Fitting a nanobody to a lipocalin-like protein from Methanospirillum

This site asks a binder to cover greasy side chains while satisfying the acidic groups and backbone atoms beside them, which would otherwise hydrogen-bond to water. The target is a lipocalin-like domain-containing protein from Methanospirillum, possibly one domain of it, and the binder is a nanobody. All structures and binding outcomes here are computed, not measured.

Target sequence: MIFSSCIVSADKNETGSDIQPSWSGVWESLLYTETLEQNKTNVTGTYVPFTNSLKDNGIINGTLTNNGSRLTGSWTETGDVLFNVSNDNSTLDGVWAYSDEVQQFLKMDSNNDIDGTWNSSSLSLNLQKKDSLVFGTYESIDDQTGVSGFINATVSPDGKEITGTFNESGNILFILSDDGSYYNGTYTYGNKPQKEVDTWNATRIK

Starting nanobody: DVQLQESGGGLVQAGGSLRLSCAASGSSLDDYSVGWWRQAPGKEREFVARIGVYGVIKLADSVKGRFTISIDSAENTLALQMNRLKPEDTAVYYCSAFNGTDYWGQGTQVTVSS

Backbone model:
Amino acid sequence: MIFSSCIVSADKNETGSDIQPSWSGVWESLLYTETLEQNKTNVTGTYVPFTNSLKDNGIINGTLTNNGSRLTGSWTETGDVLFNVSNDNSTLDGVWAYSDEVQQFLKMDSNNDIDGTWNSSSLSLNLQKKDSLVFGTYESIDDQTGVSGFINATVSPDGKEITGTFNESGNILFILSDDGSYYNGTYTYGNKPQKEVDTWNATRIK
Amino acid sequence: DVQLQESGGGLVQAGGSLRLSCAASGSSLDDYSVGWWRQAPGKEREFVARIGVYGVIKLADSVKGRFTISIDSAENTLALQMNRLKPEDTAVYYCSAFNGTDYWGQGTQVTVSS
Repeated sequence: MIFSSCIVSADKNETGSDIQPSWSGVWESLLYTETLEQNKTNVTGTYVPFTNSLKDNGIINGTLTNNGSRLTGSWTETGDVLFNVSNDNSTLDGVWAYSDEVQQFLKMDSNNDIDGTWNSSSLSLNLQKKDSLVFGTYESIDDQTGVSGFINATVSPDGKEITGTFNESGNILFILSDDGSYYNGTYTYGNKPQKEVDTWNATRIK
Repeated sequence: DVQLQESGGGLVQAGGSLRLSCAASGSSLDDYSVGWWRQAPGKEREFVARIGVYGVIKLADSVKGRFTISIDSAENTLALQMNRLKPEDTAVYYCSAFNGTDYWGQGTQVTVSS
């Protein structure tokens, strides 16, 4: 009997990792320095802006397929947020961890509570308060920036401060070059896992 | 390979505006993540703004609300509209294109006087 599939398994990388490039290393994309660590079929890592003009960073977790050339998984960013609520509940002044500037959000609803829609010049924020807990979702007002996420927070007893965290996440799909010197990829937001937001390409620097 | 040439720099008072332009030849800018970086004397080059291959815009925090990046695919040009300029915006501004390899223009000087 012919077992050509058993013989085809000899198409695997030859001895050691020298033939099949590892994902472990330091990479540079358009905006980030990335440190990836491969352990068998798992890849974990971090990405950090290499420019002082940005402060967003995050983690990568994924799994390899296609003989180690295809990485699928997730990116996750999280950080602190603080909102100061105006006395009449008509404005929020907000600070995201990745911005030095205060963003002012204006209440878009006619109610006198934290609940509802709040817009800045760039983001639309929907907040929902239950007791001291505040949950929110946000997305960019124009289609071109692509930012979206959620907020988990608490409001102070006097109703004047909302403190908590933001969380943005999505999927990644990276394809390693044959020699392991670069990868080309795309990413999505988690609530739209099949809609690619933009490219995420990188070159190995170490 | 793409060649990039910036124009529109100059001297402007704080609070004023400038519009930078970048003309591309050799390839369509639509195939690249295209953007603007700047470098002040004695500092490292820093990111300002970009448009990704799929059209997603990212801006540095310090320029959000003041700068607008745009692409004219028919003219194969990239623009940066800079409003409410501050002395801290003084730098050489570079047009860039990225597809895994960086391509750079020669730069145009922007000087914002107080």

Numbering runs sequentially along each chain, without an antibody scheme. Initially, the binder's framework lies against target Leu31 and the Phe50 to Leu54 loop, CDR2 meets target Glu196 to Thr199, and CDR3 reaches target Ser29, Leu30 and Thr203. Every change is in the binder, and each candidate is built from and compared with the best design so far, called the reference.

1. Val56Arg changes a CDR2 residue that rests on target Val197 and Asp198, with a backbone hydrogen bond to the latter. Once it is introduced, the predicted interaction strengthens. Arginine keeps those contacts and also reaches target Tyr189. Binder Gly55 gains a backbone bond to target Asp198, while binder Arg50 loses its salt bridge there. Longer reach may explain the gain, since the new charge forms no salt bridge. This becomes the reference.

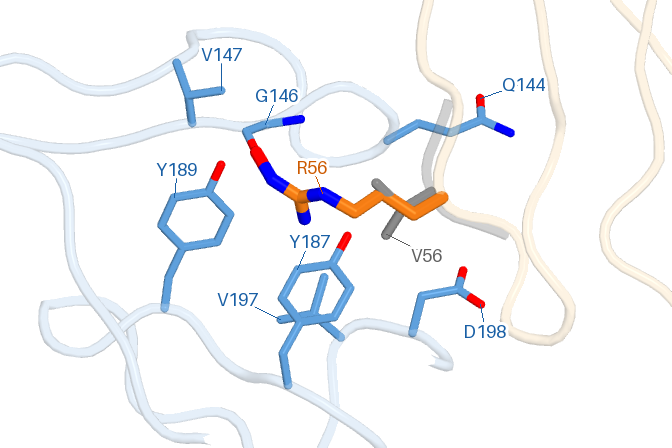
Val56Arg near target Tyr189, Val197 and Asp198, with the old side chain gray, the new one orange and target residues blue. Throughout, dashed lines are the polar contacts of just the one model drawn; only those that persist from model to model count as bonds in the text.

2. Tyr54Leu replaces a CDR2 tyrosine that lies along target Glu196, Val197 and Asp198, hydrogen-bonding to Glu196 and, through the backbone, to Asp198. The variant is predicted to bind far less strongly. No reliable placement emerges. Leucine is hydrophobic but lacks the flat ring and hydroxyl, and either could matter.

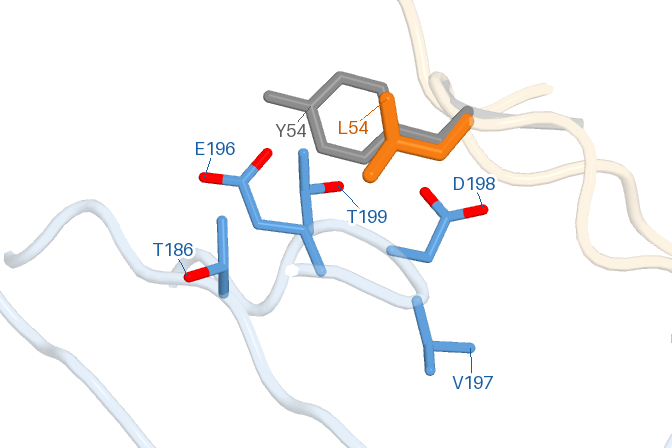
Tyr54Leu overlaid on the earlier pose, beside target Glu196 to Thr199.

3. Val53Ile/Phe98Met alters a CDR2 valine that touches target Thr199 and backbone-bonds to Asp198, plus a CDR3 phenylalanine covering target Ser29 and Leu30. What happens to computed binding is that it drops sharply. The binder shifts: Ile53 keeps the backbone bond but meets target Glu196 and Asp198 instead of Thr199, and Met98 retains only Leu30. Binder Trp37 and Phe47 lose target Thr51, which new contacts elsewhere apparently cannot offset. Neither change can be blamed individually.

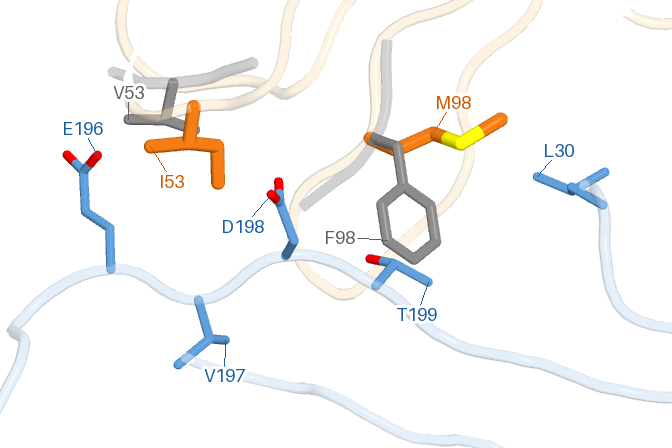
Val53Ile/Phe98Met near target Leu30 and Glu196 to Thr199, with the old binder overlaid on the new pose.

4. Tyr54Val/Arg56Thr swaps out the tyrosine along target Glu196 to Asp198 and the arginine reaching target Tyr189. Once both are introduced, the modelled interaction weakens greatly. The binder finds no dependable position. These short, branched side chains probably cover too little surface, though their effects are not separated here.

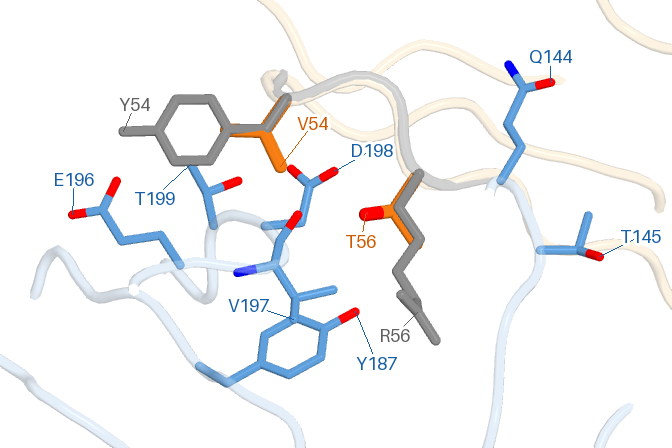
Tyr54Val/Arg56Thr overlaid on the earlier pose, near target Tyr187 and Glu196 to Thr199.

5. Arg56Tyr/Gly100Leu changes that same arginine, on target Tyr189, Val197 and Asp198, and a CDR3 glycine that only grazes target Thr203. This variant is expected to bind more strongly. Tyr56 trades target Tyr189 for Thr145 and Gly146 while keeping its hold on Val197 and Asp198. Leu100 settles against target Tyr182, Asn201 and Ala202, with a backbone bond to Thr203. Covering more surface plausibly helps, but the credit belongs to the pair. The reference now carries both.

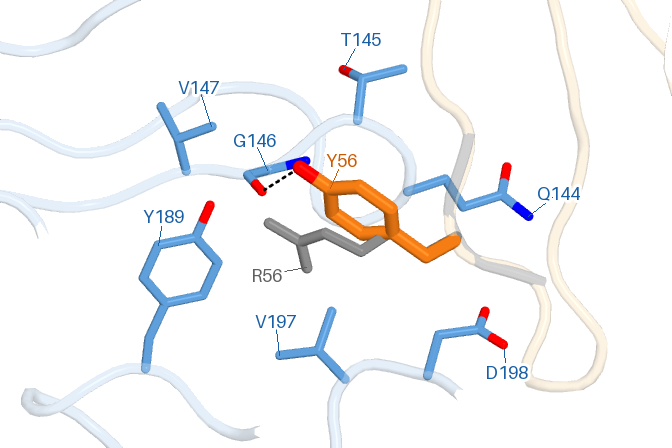
Arg56Tyr beside target Thr145, Gly146, Tyr189, Val197 and Asp198.

6. Tyr54Lys replaces the ring that now contacts target Thr186 and Glu196 through Thr199. Predicted binding goes down steeply, and the complex has no trustworthy arrangement. A positive charge looks reasonable near these acids, but a flexible chain seems a poor substitute for a broad ring.

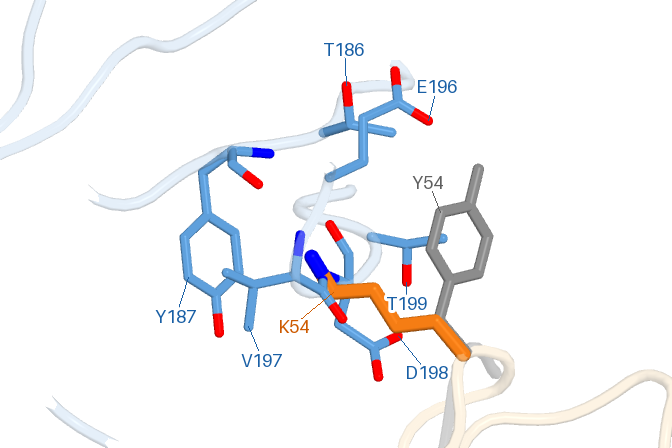
Tyr54Lys overlaid on the earlier pose, near target Thr186 and Glu196 to Thr199.

7. Gly55Phe/Asn99Asp changes a CDR2 glycine backbone-bonded to target Asp198 and a CDR3 asparagine brushing target Asn201. With both introduced, the computed interaction becomes much weaker. No convincing pose remains. Phenylalanine may crowd the CDR2 turn, or aspartate may be repelled by the acidic target; this candidate cannot distinguish them.

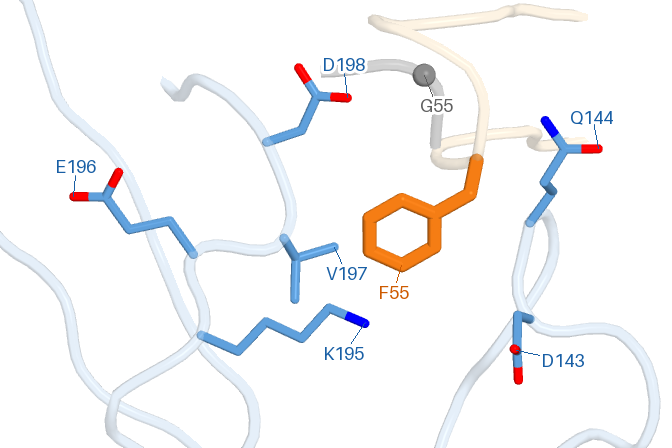
Gly55Phe overlaid on the earlier pose, near target Gln144 and Lys195 to Asp198.

8. Tyr54Leu returns, now alongside binder Tyr56 and Leu100, removing the tyrosine on target Thr186 and Glu196 to Thr199. The variant probably binds far less strongly, by prediction. Its placement is again uncertain, suggesting that the added contacts cannot compensate for this ring.

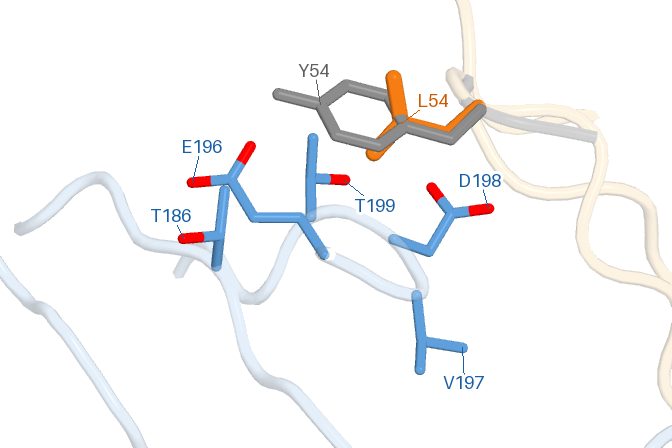
Tyr54Leu overlaid on the earlier pose, beside target Thr186 and Glu196 to Thr199.

9. Tyr54Asn puts a small amide in place of the tyrosine hydrogen-bonded to target Glu196. What happens to modelled binding is that it falls a long way. The binding geometry is unresolved. Asparagine can donate hydrogen bonds, but probably has neither the reach nor the surface needed.

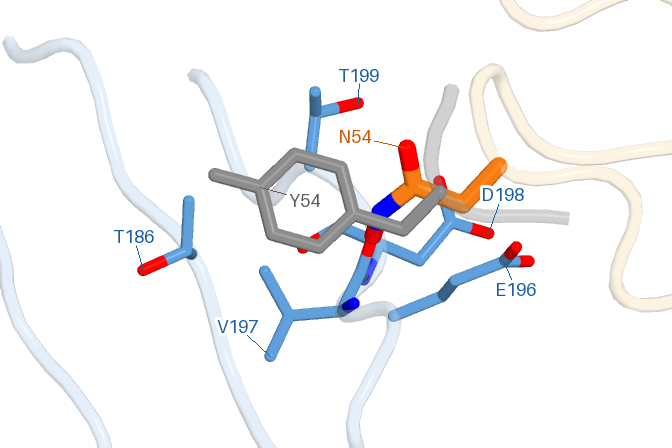
Tyr54Asn with target Thr186 and Glu196 to Thr199.

10. Ile57Met changes a CDR2 residue with no consistent target contact. Once it is introduced, the predicted interaction persists essentially unaltered. Methionine only skims target Gln144 and Thr145, presumably burying too little to matter. The reference keeps Ile57.

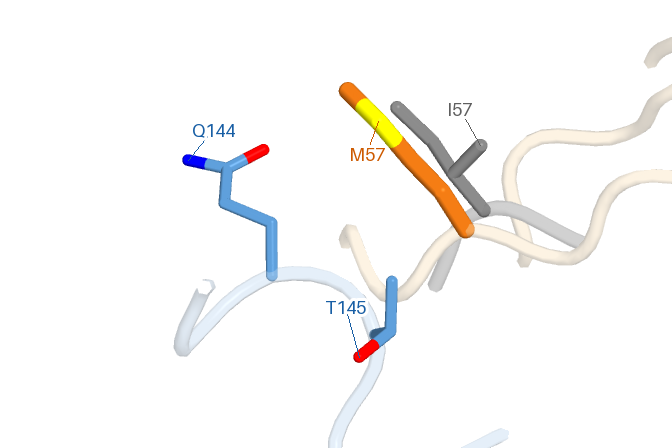
Ile57Met near target Gln144 and Thr145.

11. Tyr54Val, this time alone, replaces the ring spanning target Thr186 and Glu196 to Thr199. The variant is expected to bind much less strongly. It has no well-defined pose. Valine's preference for extended backbone evidently does not replace tyrosine's contacts, and this change alone could account for candidate 4.

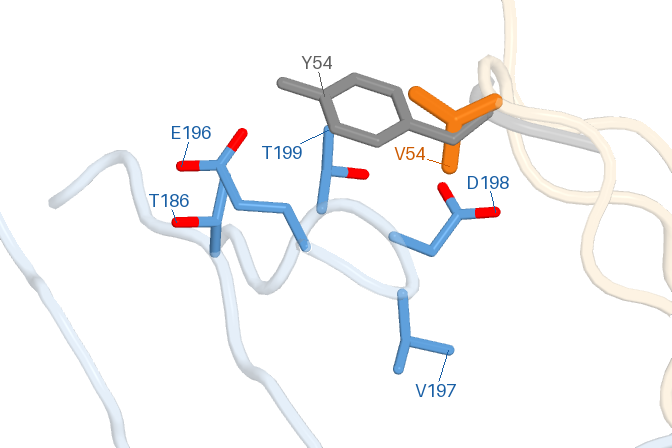
Tyr54Val overlaid on the earlier pose, against target Thr186 and Glu196 to Thr199.

12. Phe98Ser removes the CDR3 ring from target Ser29 and Leu30. Computed binding goes down. Serine hardly reaches Leu30, and binder Arg50 leaves that residue to form a salt bridge with target Asp198. Binder Ser33 also bonds to Asp198, while binder Tyr54 loses its backbone bond there and its contact with target Thr199. The new polar contacts seem not to repay the lost packing.

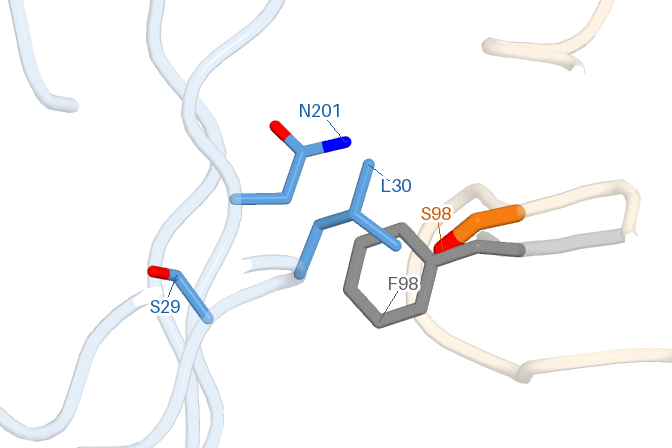
Phe98Ser near target Ser29, Leu30 and Asn201.

13. Gly55Ala/Leu100Trp enlarges the glycine bonded to target Asp198 and the leucine on target Tyr182, Asn201 and Ala202. Once both are introduced, the predicted interaction weakens drastically. The binder moves, and Ala55 loses the backbone bond, merely brushing target Gln144. Trp100 contacts target Tyr182, Asn184 and Asn201 but gives up Ala202 and the Thr203 bond. Contacts with target Leu30, Thr51 and Thr199 are lost elsewhere too. Extra bulk at either position could be responsible.

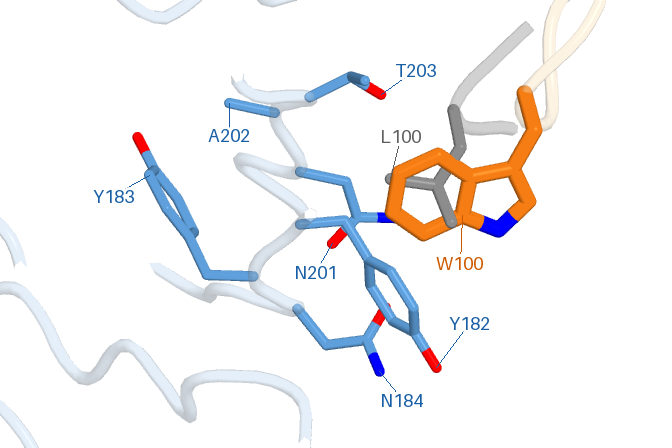
Leu100Trp beside target Tyr182, Asn184 and Asn201 to Thr203.

14. Tyr54Ile/Tyr56Thr replaces both CDR2 tyrosines, which together cover target Thr145, Gly146, Thr186 and Glu196 to Thr199. The variant is modelled as binding far less strongly. No credible pose is found. Losing Tyr54 may suffice, so this says little about threonine at position 56.

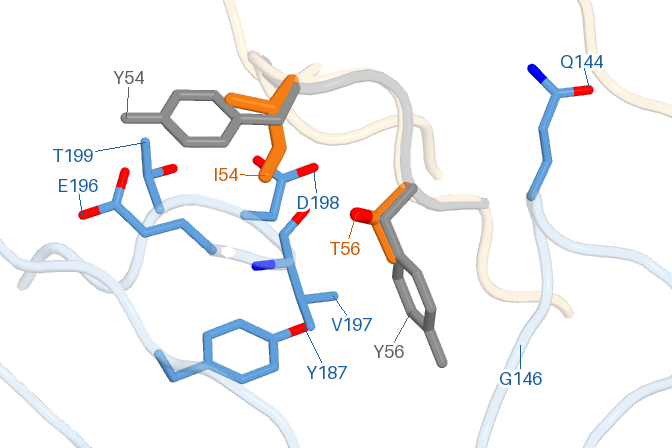
Tyr54Ile/Tyr56Thr overlaid on the earlier pose, near target Gly146 and Glu196 to Thr199.

15. Tyr54Asn/Tyr56Phe changes the same two residues, each backbone-bonded to target Asp198. What happens to expected binding is that it plunges. Asn54 makes only glancing contact with target Val197 and Asp198, Phe56 lies against target Tyr189, and binder Gly55 loses its Asp198 bond as well. CDR2 appears to have come loose. Tyr54Asn does comparable damage alone, so the value of the Tyr56 hydroxyl remains unknown.

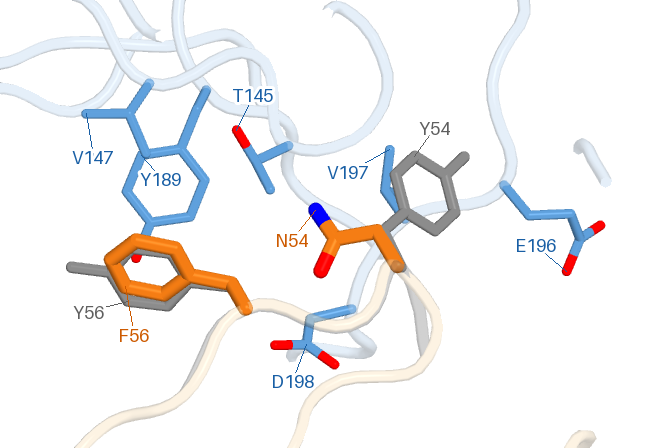
Tyr54Asn/Tyr56Phe near target Tyr189 and Glu196 to Asp198, with the old binder overlaid on the new pose.

16. Lys58Tyr replaces a CDR2 lysine that lies across target Leu31 and Leu54 and forms a salt bridge with target Asp56. Once it is introduced, the computed interaction weakens severely. The binder cannot be placed reliably. Lysine offers hydrocarbon to the leucines and charge to the aspartate, whereas tyrosine lacks the charge and may be too wide.

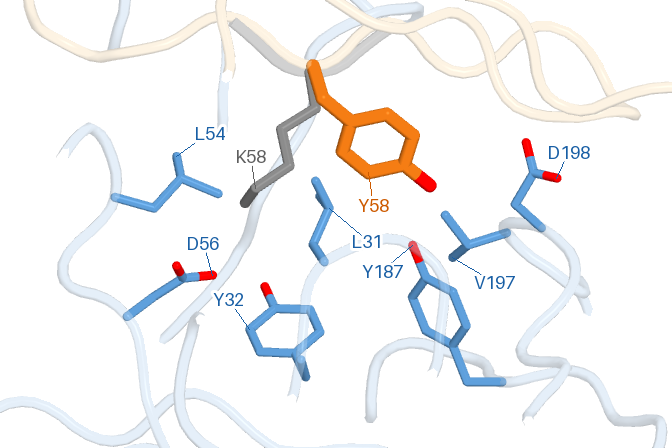
Lys58Tyr overlaid on the earlier pose, among target Leu31, Tyr32, Leu54 and Asp56.

17. Phe98Glu puts an acid in place of the ring on target Ser29 and Leu30. The variant is predicted to bind less strongly. Glutamate keeps only Leu30, which binder Trp37 now touches too. As with serine, binder Arg50 leaves Leu30, and it and binder Ser33 engage target Asp198. Binder Val53 loses target Thr199 and binder Tyr54 loses target Thr186. The resemblance points to the missing ring more than the added charge.

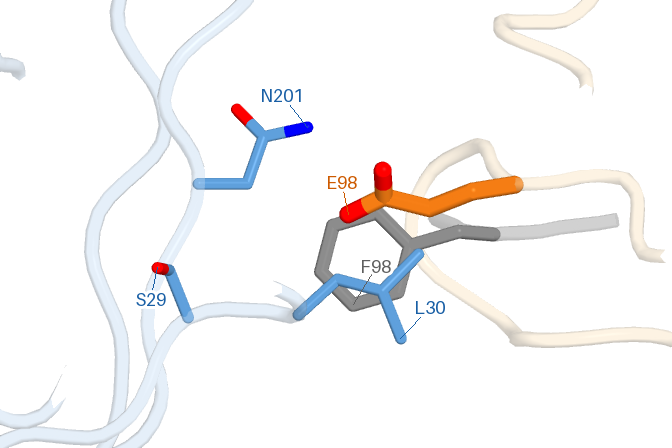
Phe98Glu near target Ser29, Leu30 and Asn201.

The best design overall is candidate 5, carrying Val56Tyr/Gly100Leu relative to the start. Its predicted binding is far better than the original's, and its modelled interface is confident.

Final nanobody: DVQLQESGGGLVQAGGSLRLSCAASGSSLDDYSVGWWRQAPGKEREFVARIGVYGYIKLADSVKGRFTISIDSAENTLALQMNRLKPEDTAVYYCSAFNLTDYWGQGTQVTVSS

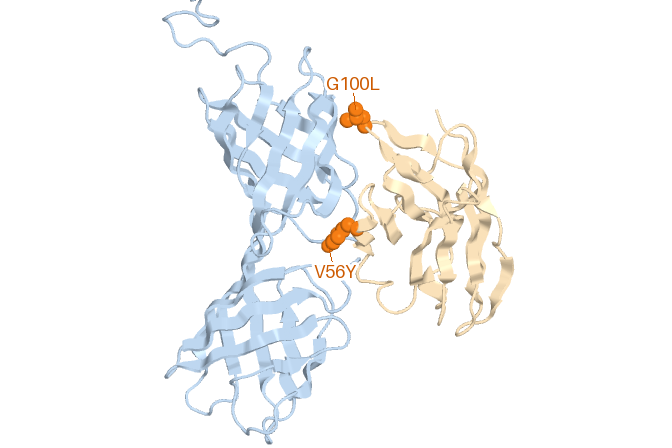
The final complex, with the target pale blue, the binder pale orange and side chains differing from the start as orange spheres.

The predictions favor a CDR2 whose residues 53 to 56 make backbone hydrogen bonds with target Asp198. Binder Tyr54 is the clearest requirement: aliphatic, amide and basic replacements all fare much worse, though other aromatics are untested. They also favor binder Lys58 for target Leu31, Leu54 and Asp56, and binder Phe98 over a polar residue at target Ser29 and Leu30. Larger side chains appear to suit binder position 56, with Tyr56 and Leu100 supported as a pair.

Binder Trp37, Glu46 and Phe47 hold the target's Phe50 to Leu54 loop but are never varied, while binder position 57 accepts isoleucine or methionine. Keeping binder Val53 and Gly55 and avoiding tryptophan at 100 is prudent, although that evidence comes only from paired changes. Above all, the predictions argue against giving up well-fitted rings, even where new polar contacts appear in exchange.